Student: The target is a DUF3368 domain-containing protein from unclassified Anaerolineae.

Target sequence: MVNSSPLILLGRIERLSLLQKLCAELVIPVAVAAEIRAGLQADAAQNWLNDKGATYIRALKKSDEIVTAWDLGAGESEVLTWARSHAGYEAIVDDRAARDCAYALRIPIRGTLGVILLAKKEGLVPRAAPLFHELRNVGWHIHPEVLEMGCKLAGESLE

Starting minibinder: PSREALAYIRQAARLVRRFAKAGLGEKLRIAAELRPVLRRLRAAADSPDQYASYRLLLGRYREQERELAQ

The two are predicted to dock like this:
């Protein structure tokens, strides 16, 4: 299950195919698709959702009350609800509040940085650090210490 | 009651987010509002997930409180 931020960011660096290659089953909540389609700037994520991404869009029937109590965005609530009730799924989210909810409820999660690290580990990209730099250039707001740790985990220099 | 705990989780989660982003004066006001909400949440929590939510939100409050002391 993927939230809006990872889709927008991966779209801006032209790497949405990583999600298709890494996920045994890629699922995008209707609320997330609506957020991307309503975006003020047409981008690669909008185009991808109207084409290759359309088949991954799903409607959730119910929200989990405990997840909803955390007062998250609609997309985040749906992503976490799905991952909580479906074994083998991860929630792909970047927001701190969504990650905190997941930690409290033991919901498996991964951020955009984690998607790139996994892509490097799986041989889908030769290096992670250039992708981290591309993300920063398109508006990825990440603490420099987290970025440095990400490069270290990949075995790469930050440059 | 279970519904009461859910309401306190919502209140605490909103306050914790504001606390993390607020300037010094606003942080002090949020801390005063957040402490009683966390107390009520602890008292109302009646499931493992509600208690785990309490513990995480309490941890975020204490983290921000320590930063204020600096």
């Amino acid at each position: 299950m993927v939230n809006s931020s990872p889709l927008i960011l991966l779209g801006r660096i032209e790497r949405l195919s990583l999600l298709q290659k890494l996920c045994a089953e890629l699922v995008i909540p209707v609320a997330v698709a609506a957020e991307i389609r309503a975006g003020l700037q047409a981008d690669a994520a909008q185009n991808w959702l109207n084409d290759k991404g359309a088949t991954y869009i799903r409607a959730l029937k119910k929200s989990d009350e405990i997840v909803t109590a955390w007062d998250l965005g609609a997309g985040e609530s749906e992503v976490l609800t799905w991952a909580r009730s479906h074994a083998g799924y991860e929630a792909i989210v970047d927001d701190r509040a969504a990650r905190d909810c997941a930690y409290a409820l033991r919901i498996p999660i991964r951020g955009t940085l984690g998607v790139i690290l996994l892509a490097k580990k799986e041989g889908l990209v030769p290096r992670a650090a250039p992708l981290f730099h591309e993300l920063r250039n398109v508006g990825w707001h990440i603490h420099p210490e987290v970025l440095e740790m990400g490069c270290k985990l990949a075995g790469e220099s930050l440059e | 009651p279970s519904r009461e705990a859910l309401a306190y989780i919502r209140q605490a989660a909103r306050l914790v987010r504001r606390f993390a982003k607020a300037g010094l004066g606003e942080k002090l006001r949020i801390a005063a509002e957040l402490r009683p909400v966390l107390r009520r949440l602890r008292a109302a929590a009646d499931s493992p997930d509600q208690y785990a939510s309490y513990r995480l939100l309490l941890g975020r409050y204490r983290e921000q409180e320590r930063e204020l002391a600096q």

Tutor: All structures and binding outcomes here are computed predictions, not measurements.

Student: What do A43P and S53T together do to complex formation?

Tutor: They are predicted to leave it about the same. Binder position 43, in helix 2, makes no steady target contact as alanine or proline. In helix 3, Ser53 hydrogen-bonds to the target's Trp70, whereas Thr53 only packs against it. The binder's Ile9 and Leu56 also lose touch with that ring. The starting design remains the baseline.

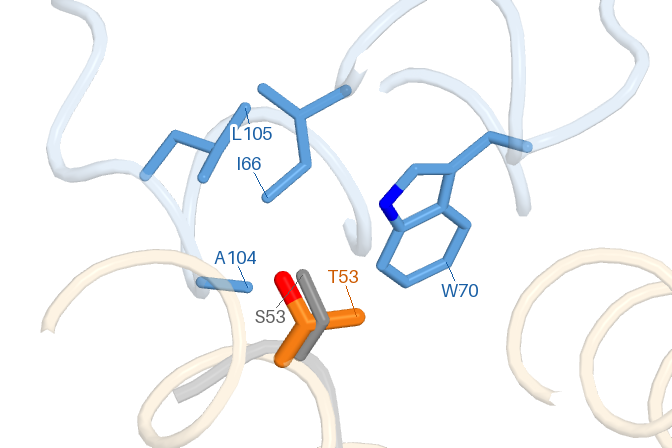
S53T is shown near Ile66, Trp70, Ala104 and Leu105, with the old side chain gray, the new one orange and target residues blue. These views use one predicted model apiece and draw its polar contacts as dashes; the text counts only contacts that most of the models share.

Student: Tell me plainly whether S53T alone helps or harms binding.

Tutor: Neither, really, in the prediction. Threonine again keeps the packing on the target's Trp70 without the hydrogen bond, and the binder's Ile9 loses its contact with the ring. That hydrogen bond seems dispensable.

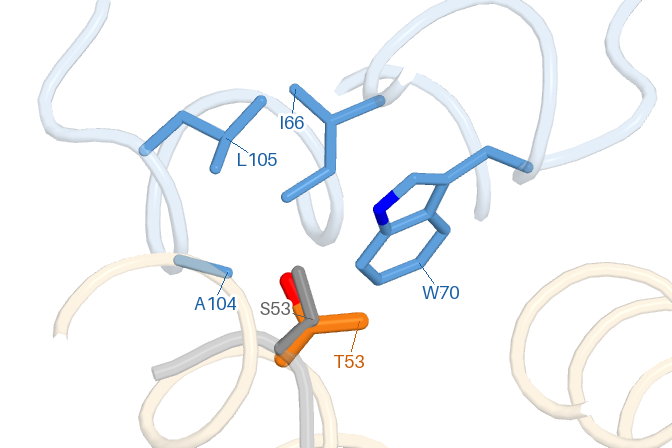
S53T is shown with the target's Ile66, Trp70, Ala104 and Leu105.

Student: Explain what L6F with S53M does.

Tutor: The pair greatly impairs predicted binding. In helix 1, Phe6 touches the target's Glu65, Ile66 and Ala69, as leucine does. Met53 gives up the hydrogen bond but packs on the target's Ile66 and Leu105 as well as Trp70. These contacts don't explain the drop, though either larger side chain might strain the fit.

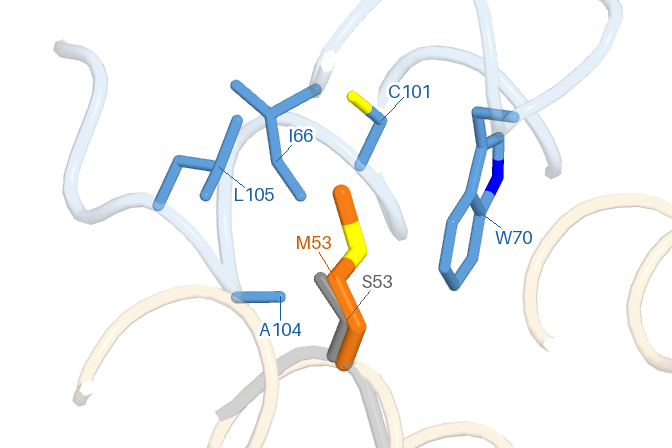
S53M is shown with the target's Ile66, Trp70, Cys101, Ala104 and Leu105.

Student: Would L57M be a gain or a loss?

Tutor: Neither one, as modelled. This helix 3 position packs on the target's Trp70 with either residue, plausibly because methionine is flexible and similar in size to leucine. The binder's Arg17 loses its hydrogen bond to the Trp70 backbone and its packing on the target's Ala97, at no evident cost.

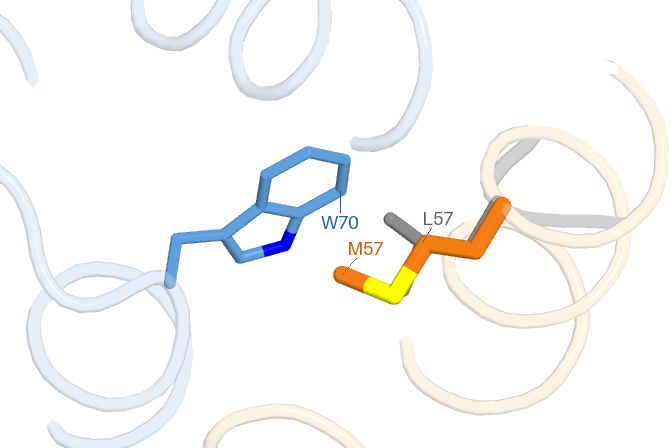
L57M is shown beside the target's Trp70.

Student: What is your best estimate for L56F with E63S?

Tutor: They preserve binding, by this estimate. Leu56, in helix 3, lies against the target's Trp70, Asp100, Tyr103 and Ala104, while phenylalanine keeps only Tyr103 and Ala104. Further along that helix, Ser63 loses the salt bridge from Glu63 to the target's Arg96, so that bridge appears optional.

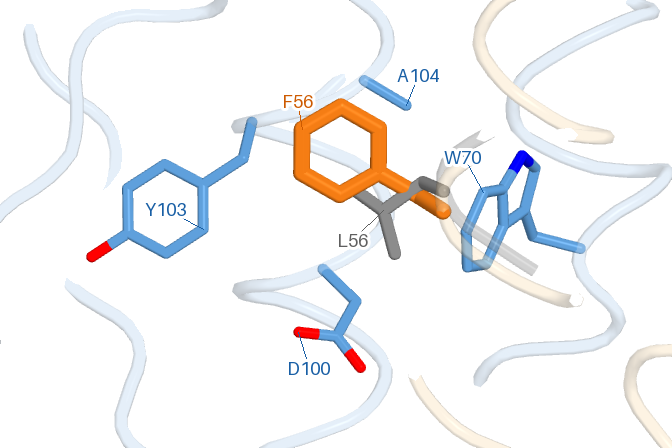
L56F is shown with the target's Trp70, Asp100, Tyr103 and Ala104.

Student: Describe the change in predicted affinity from I9K.

Tutor: Predicted affinity falls sharply. Ile9, in helix 1, rests on a nonpolar patch formed by the target's Ile66, Ala69 and Trp70. With lysine, no reliable binding arrangement emerges, probably because burying a charge there is costly.

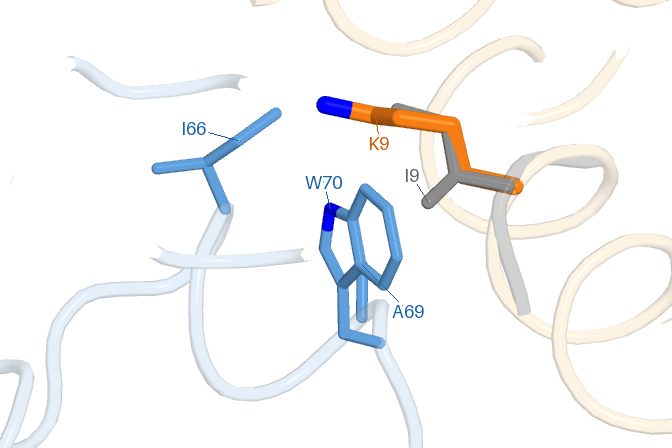
I9K, overlaid on the earlier design's pose, is shown with the target's Ile66, Ala69 and Trp70.

Student: What do you predict for Q50W?

Tutor: Complex formation is predicted to be strongly disfavoured. Gln50, in helix 3, only grazes the target's Ile66, and the tryptophan variant cannot be placed with confidence. So little contact is at stake that crowding by the large ring seems the likelier cause.

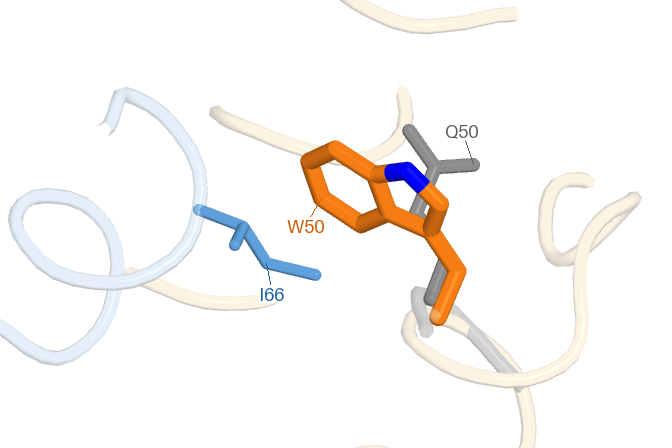
Q50W is shown beside the target's Ile66.

Student: Does D49K help or harm?

Tutor: It harms predicted binding badly, leaving no dependable model of the complex. Asp49, in helix 3, forms a salt bridge with the target's Arg84 and packs on its Leu105. Lysine presumably turns that attraction into repulsion.

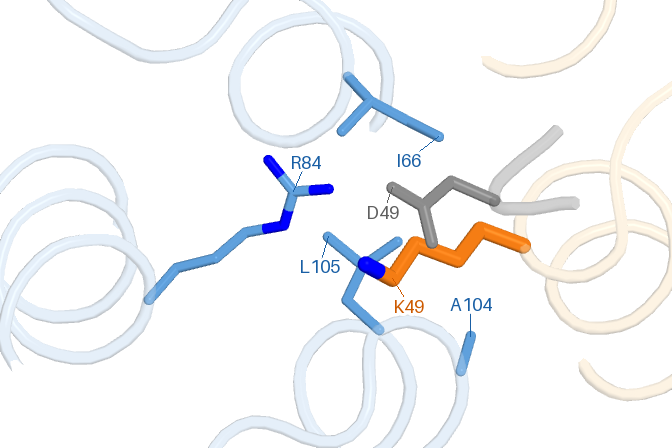
D49K is shown with the target's Ile66, Arg84, Ala104 and Leu105.

Student: What do D49F and L57Y do to binding?

Tutor: They severely impair it in the prediction, and the binder's placement becomes uncertain. Phe49 cannot form a salt bridge with the target's Arg84, and Tyr57 brings a bulkier ring to where leucine meets the target's Trp70. Either could be responsible.

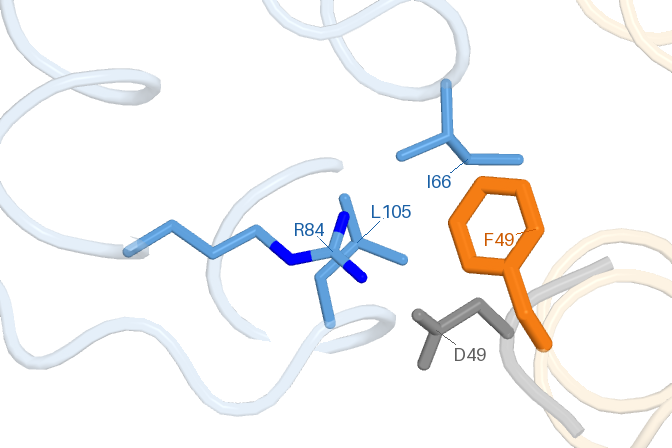
D49F, overlaid on the earlier design's pose, is shown with the target's Ile66, Arg84 and Leu105.

Student: Would D49Q with S53W be a gain or a loss?

Tutor: A large predicted loss, with no trustworthy pose. Glutamine removes the charge facing the target's Arg84, while tryptophan replaces a small serine right against the target's Trp70. Lost attraction and crowding are both plausible, and this variant cannot separate them.

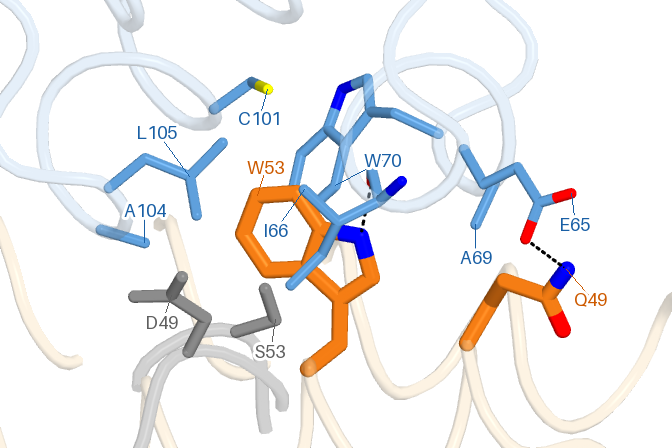
S53W and D49Q are shown with the target's Glu65, Ile66, Ala69, Trp70, Cys101, Ala104 and Leu105.

Student: Could you estimate whether I9V with E63Y strengthens, weakens or preserves binding?

Tutor: It preserves it, by this estimate. The shorter Val9 no longer reaches the target's Ile66 but still covers Ala69 and Trp70, suggesting that staying nonpolar matters more than that reach. Tyr63 makes no steady contact, so the salt bridge to the target's Arg96 again looks expendable.

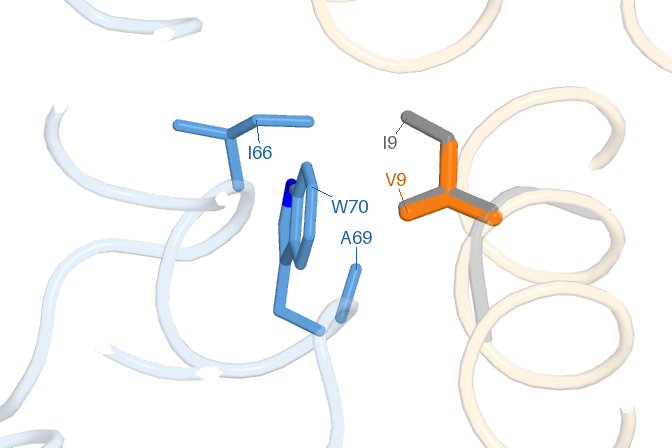
I9V is shown with the target's Ile66, Ala69 and Trp70.

Student: How does predicted affinity change with L57W?

Tutor: It falls steeply, and the binder finds no convincing position. Leucine and methionine both pack on the target's Trp70 from here, so I infer that a large, rigid ring doesn't fit. That would also be consistent with the variant containing Tyr57.

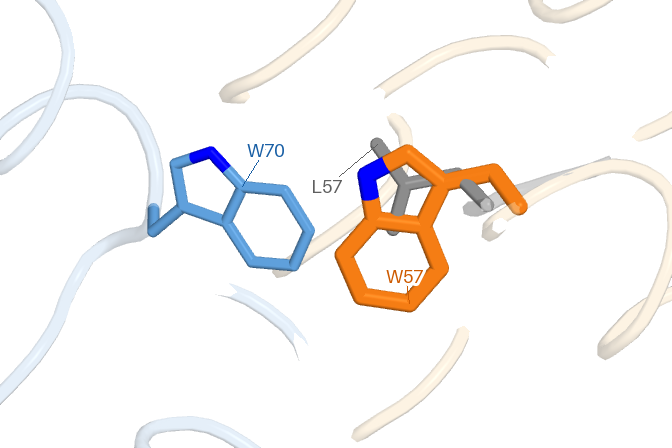
L57W is shown beside the target's Trp70.

Student: Predict the outcome of A52L with R60E.

Tutor: Complex formation is predicted to be heavily disfavoured, with no reliable pose. Both sit in helix 3. Ala52 packs on the target's Ala104, where leucine may be too big. Arg60 forms a salt bridge with the target's Asp100, despite lying near the like-charged Arg96, and glutamate could repel Asp100. The blame can't be assigned to either alone.

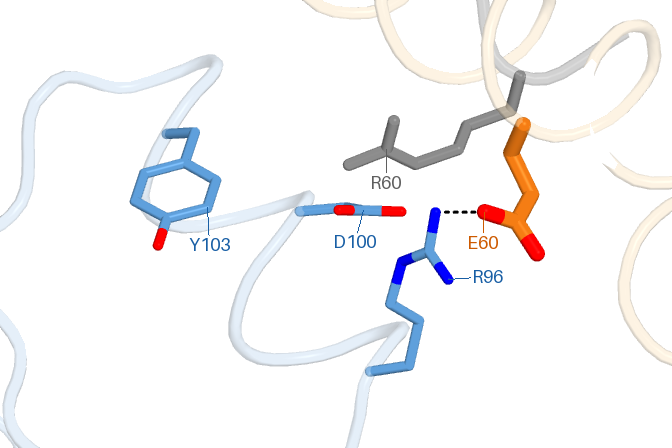
R60E is shown with the target's Arg96, Asp100 and Tyr103.

Student: Plainly, does S53T with L56Q help or harm?

Tutor: It helps predicted binding, and this variant becomes the baseline. Thr53 packs on the target's Trp70 without serine's hydrogen bond. Gln56 loses leucine's contact with the target's Tyr103, keeps Trp70, Asp100 and Ala104, and adds a hydrogen bond to Asp100. Since S53T alone changes little, glutamine probably supplies the gain, its amide suiting a carboxylate neighbour better than leucine does.

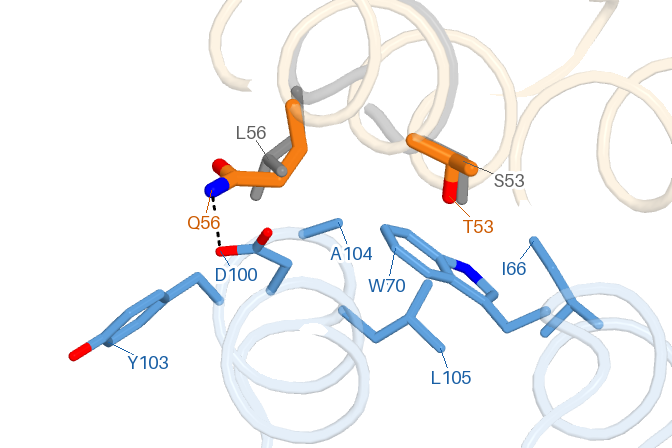
L56Q and S53T are shown with the target's Ile66, Trp70, Asp100, Tyr103, Ala104 and Leu105.

Student: Explain what T53I with L57T does to that baseline.

Tutor: It greatly impairs predicted binding, and the pose becomes uncertain. Both positions pack on the target's Trp70 in the baseline. Isoleucine adds bulk at 53, while threonine makes 57 shorter and more polar, and either could spoil the fit around the ring.

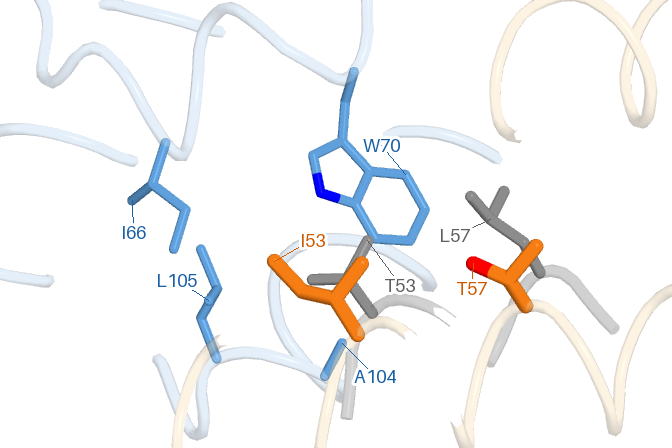
T53I and L57T are shown with the target's Ile66, Trp70, Ala104 and Leu105.

Student: Is Q50V a gain or a loss?

Tutor: A predicted gain, so Val50 joins Thr53 and Gln56 in the baseline. Like glutamine, valine only brushes the target's Ile66. Meanwhile the binder's Pro1 gains packing on Ile66 and its Ile9 loses it. A compact nonpolar residue may suit this edge, but the contacts don't clearly explain the improvement.

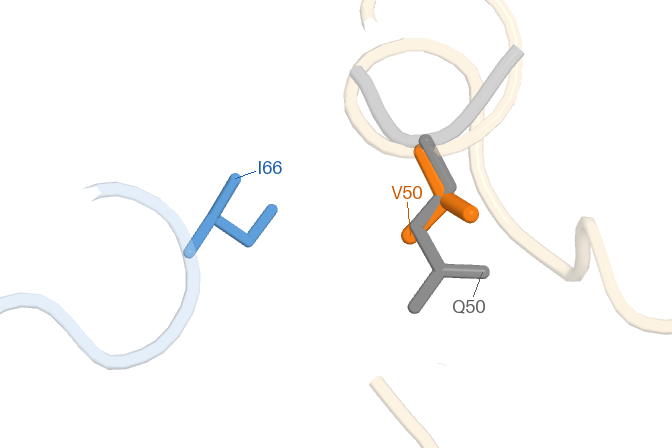
Q50V is shown beside the target's Ile66.

Student: What is your best estimate for T53S?

Tutor: It preserves binding, by this estimate, and the baseline keeps threonine. Serine still packs on the target's Trp70 and restores the hydrogen bond, with no clear benefit. That supports crediting Gln56 for the earlier gain.

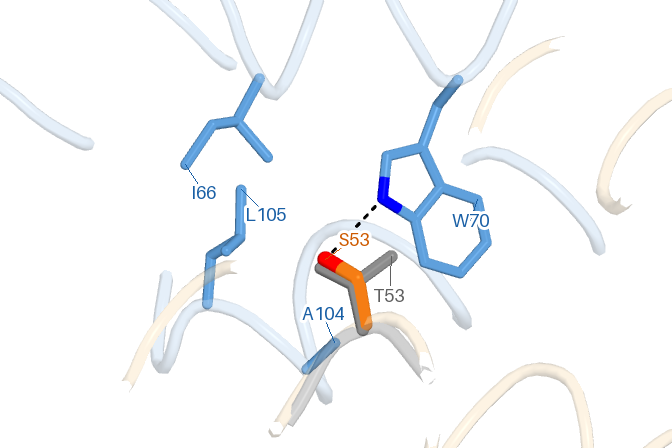
T53S is shown with the target's Ile66, Trp70, Ala104 and Leu105.

Student: Describe the change in predicted affinity from D49N with R60Y.

Tutor: Predicted affinity drops a long way. Asn49 trades the salt bridge to the target's Arg84 for a hydrogen bond, and packs on Ile66 instead of Leu105. Tyr60 leaves the target's Arg96 and Asp100 for Ala104. The binder's Ile9, Arg17 and Gln56 also lose packing on the target's Trp70, Ala97 and Ala104, respectively. Neutral contacts seem poor substitutes for the salt bridges, though neither mutation is isolated.

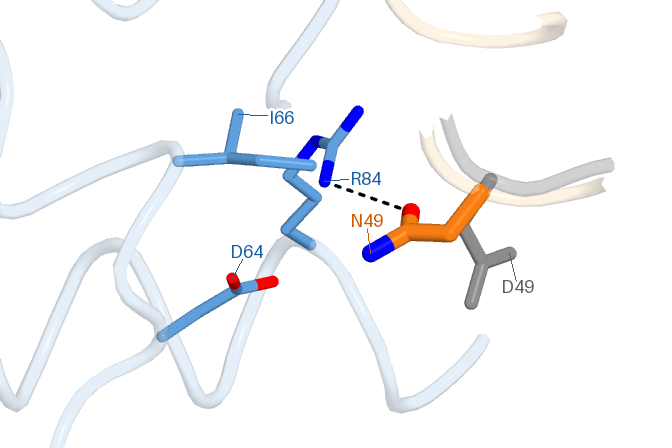
D49N is shown with the target's Asp64, Ile66 and Arg84, with the old binder overlaid on the new pose.

Student: What do you predict for Q56N with R60V?

Tutor: Complex formation is predicted to be strongly disfavoured. The shorter Asn56 keeps only the target's Ala104, losing Trp70 and the hydrogen bond to Asp100. Val60 hardly reaches the target's Arg96 or Asp100, and the binder's Arg17 slips off the target's Ala97. Both mutations withdraw a partner from Asp100, which may explain the drop.

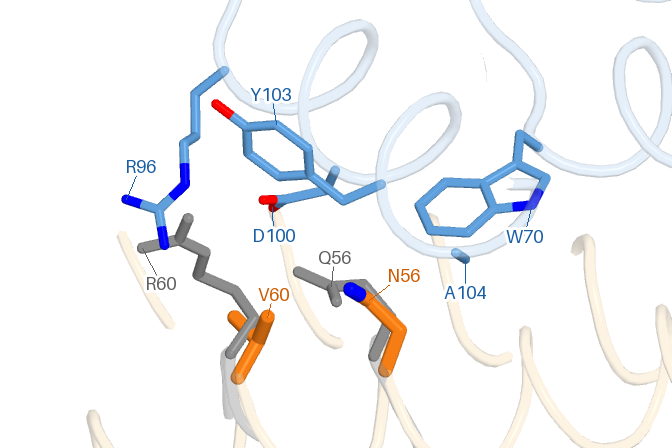
Q56N and R60V are shown with the target's Trp70, Arg96, Asp100, Tyr103 and Ala104.

Student: Which design is best overall?

Tutor: The one carrying Q50V, S53T and L56Q. It is predicted to bind far better than the start, with a confidently modelled interface.

Final sequence: PSREALAYIRQAARLVRRFAKAGLGEKLRIAAELRPVLRRLRAAADSPDVYATYRQLLGRYREQERELAQ

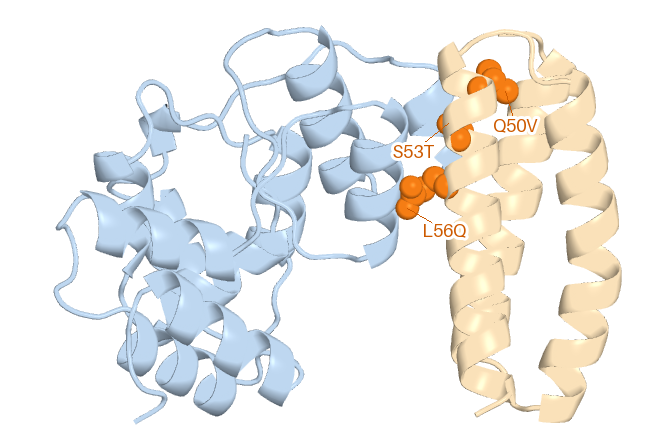
The final complex is shown with the target pale blue, the binder pale orange and the side chains that differ from the start as orange spheres.

Student: What does this target want from a binder?

Tutor: The predictions favour a close fit around the target's Trp70, supplied by binder positions 9, 13, 53, 56 and 57. They favour isoleucine or valine at 9, serine or threonine at 53, and leucine or methionine at 57. Glutamine is preferred at 56, where it also hydrogen-bonds to the target's Asp100, and valine at the peripheral position 50.

Around that core, they favour keeping the binder's Asp49 opposite the target's Arg84 and its Arg60 opposite Asp100, although position 60 only changes in paired mutations. The binder's Arg10, Arg14 and Arg17 engage the target's loop residue Asp71, Leu6 rests on the helix before it, and Ala52 meets Ala104, but none of these is varied alone. Position 63 appears tolerant.

The predictions argue against lysine at 9 or 49 and tryptophan at 50 or 57. Less certainly, they also discourage bulk at 53 and removing the partners of the target's Asp100.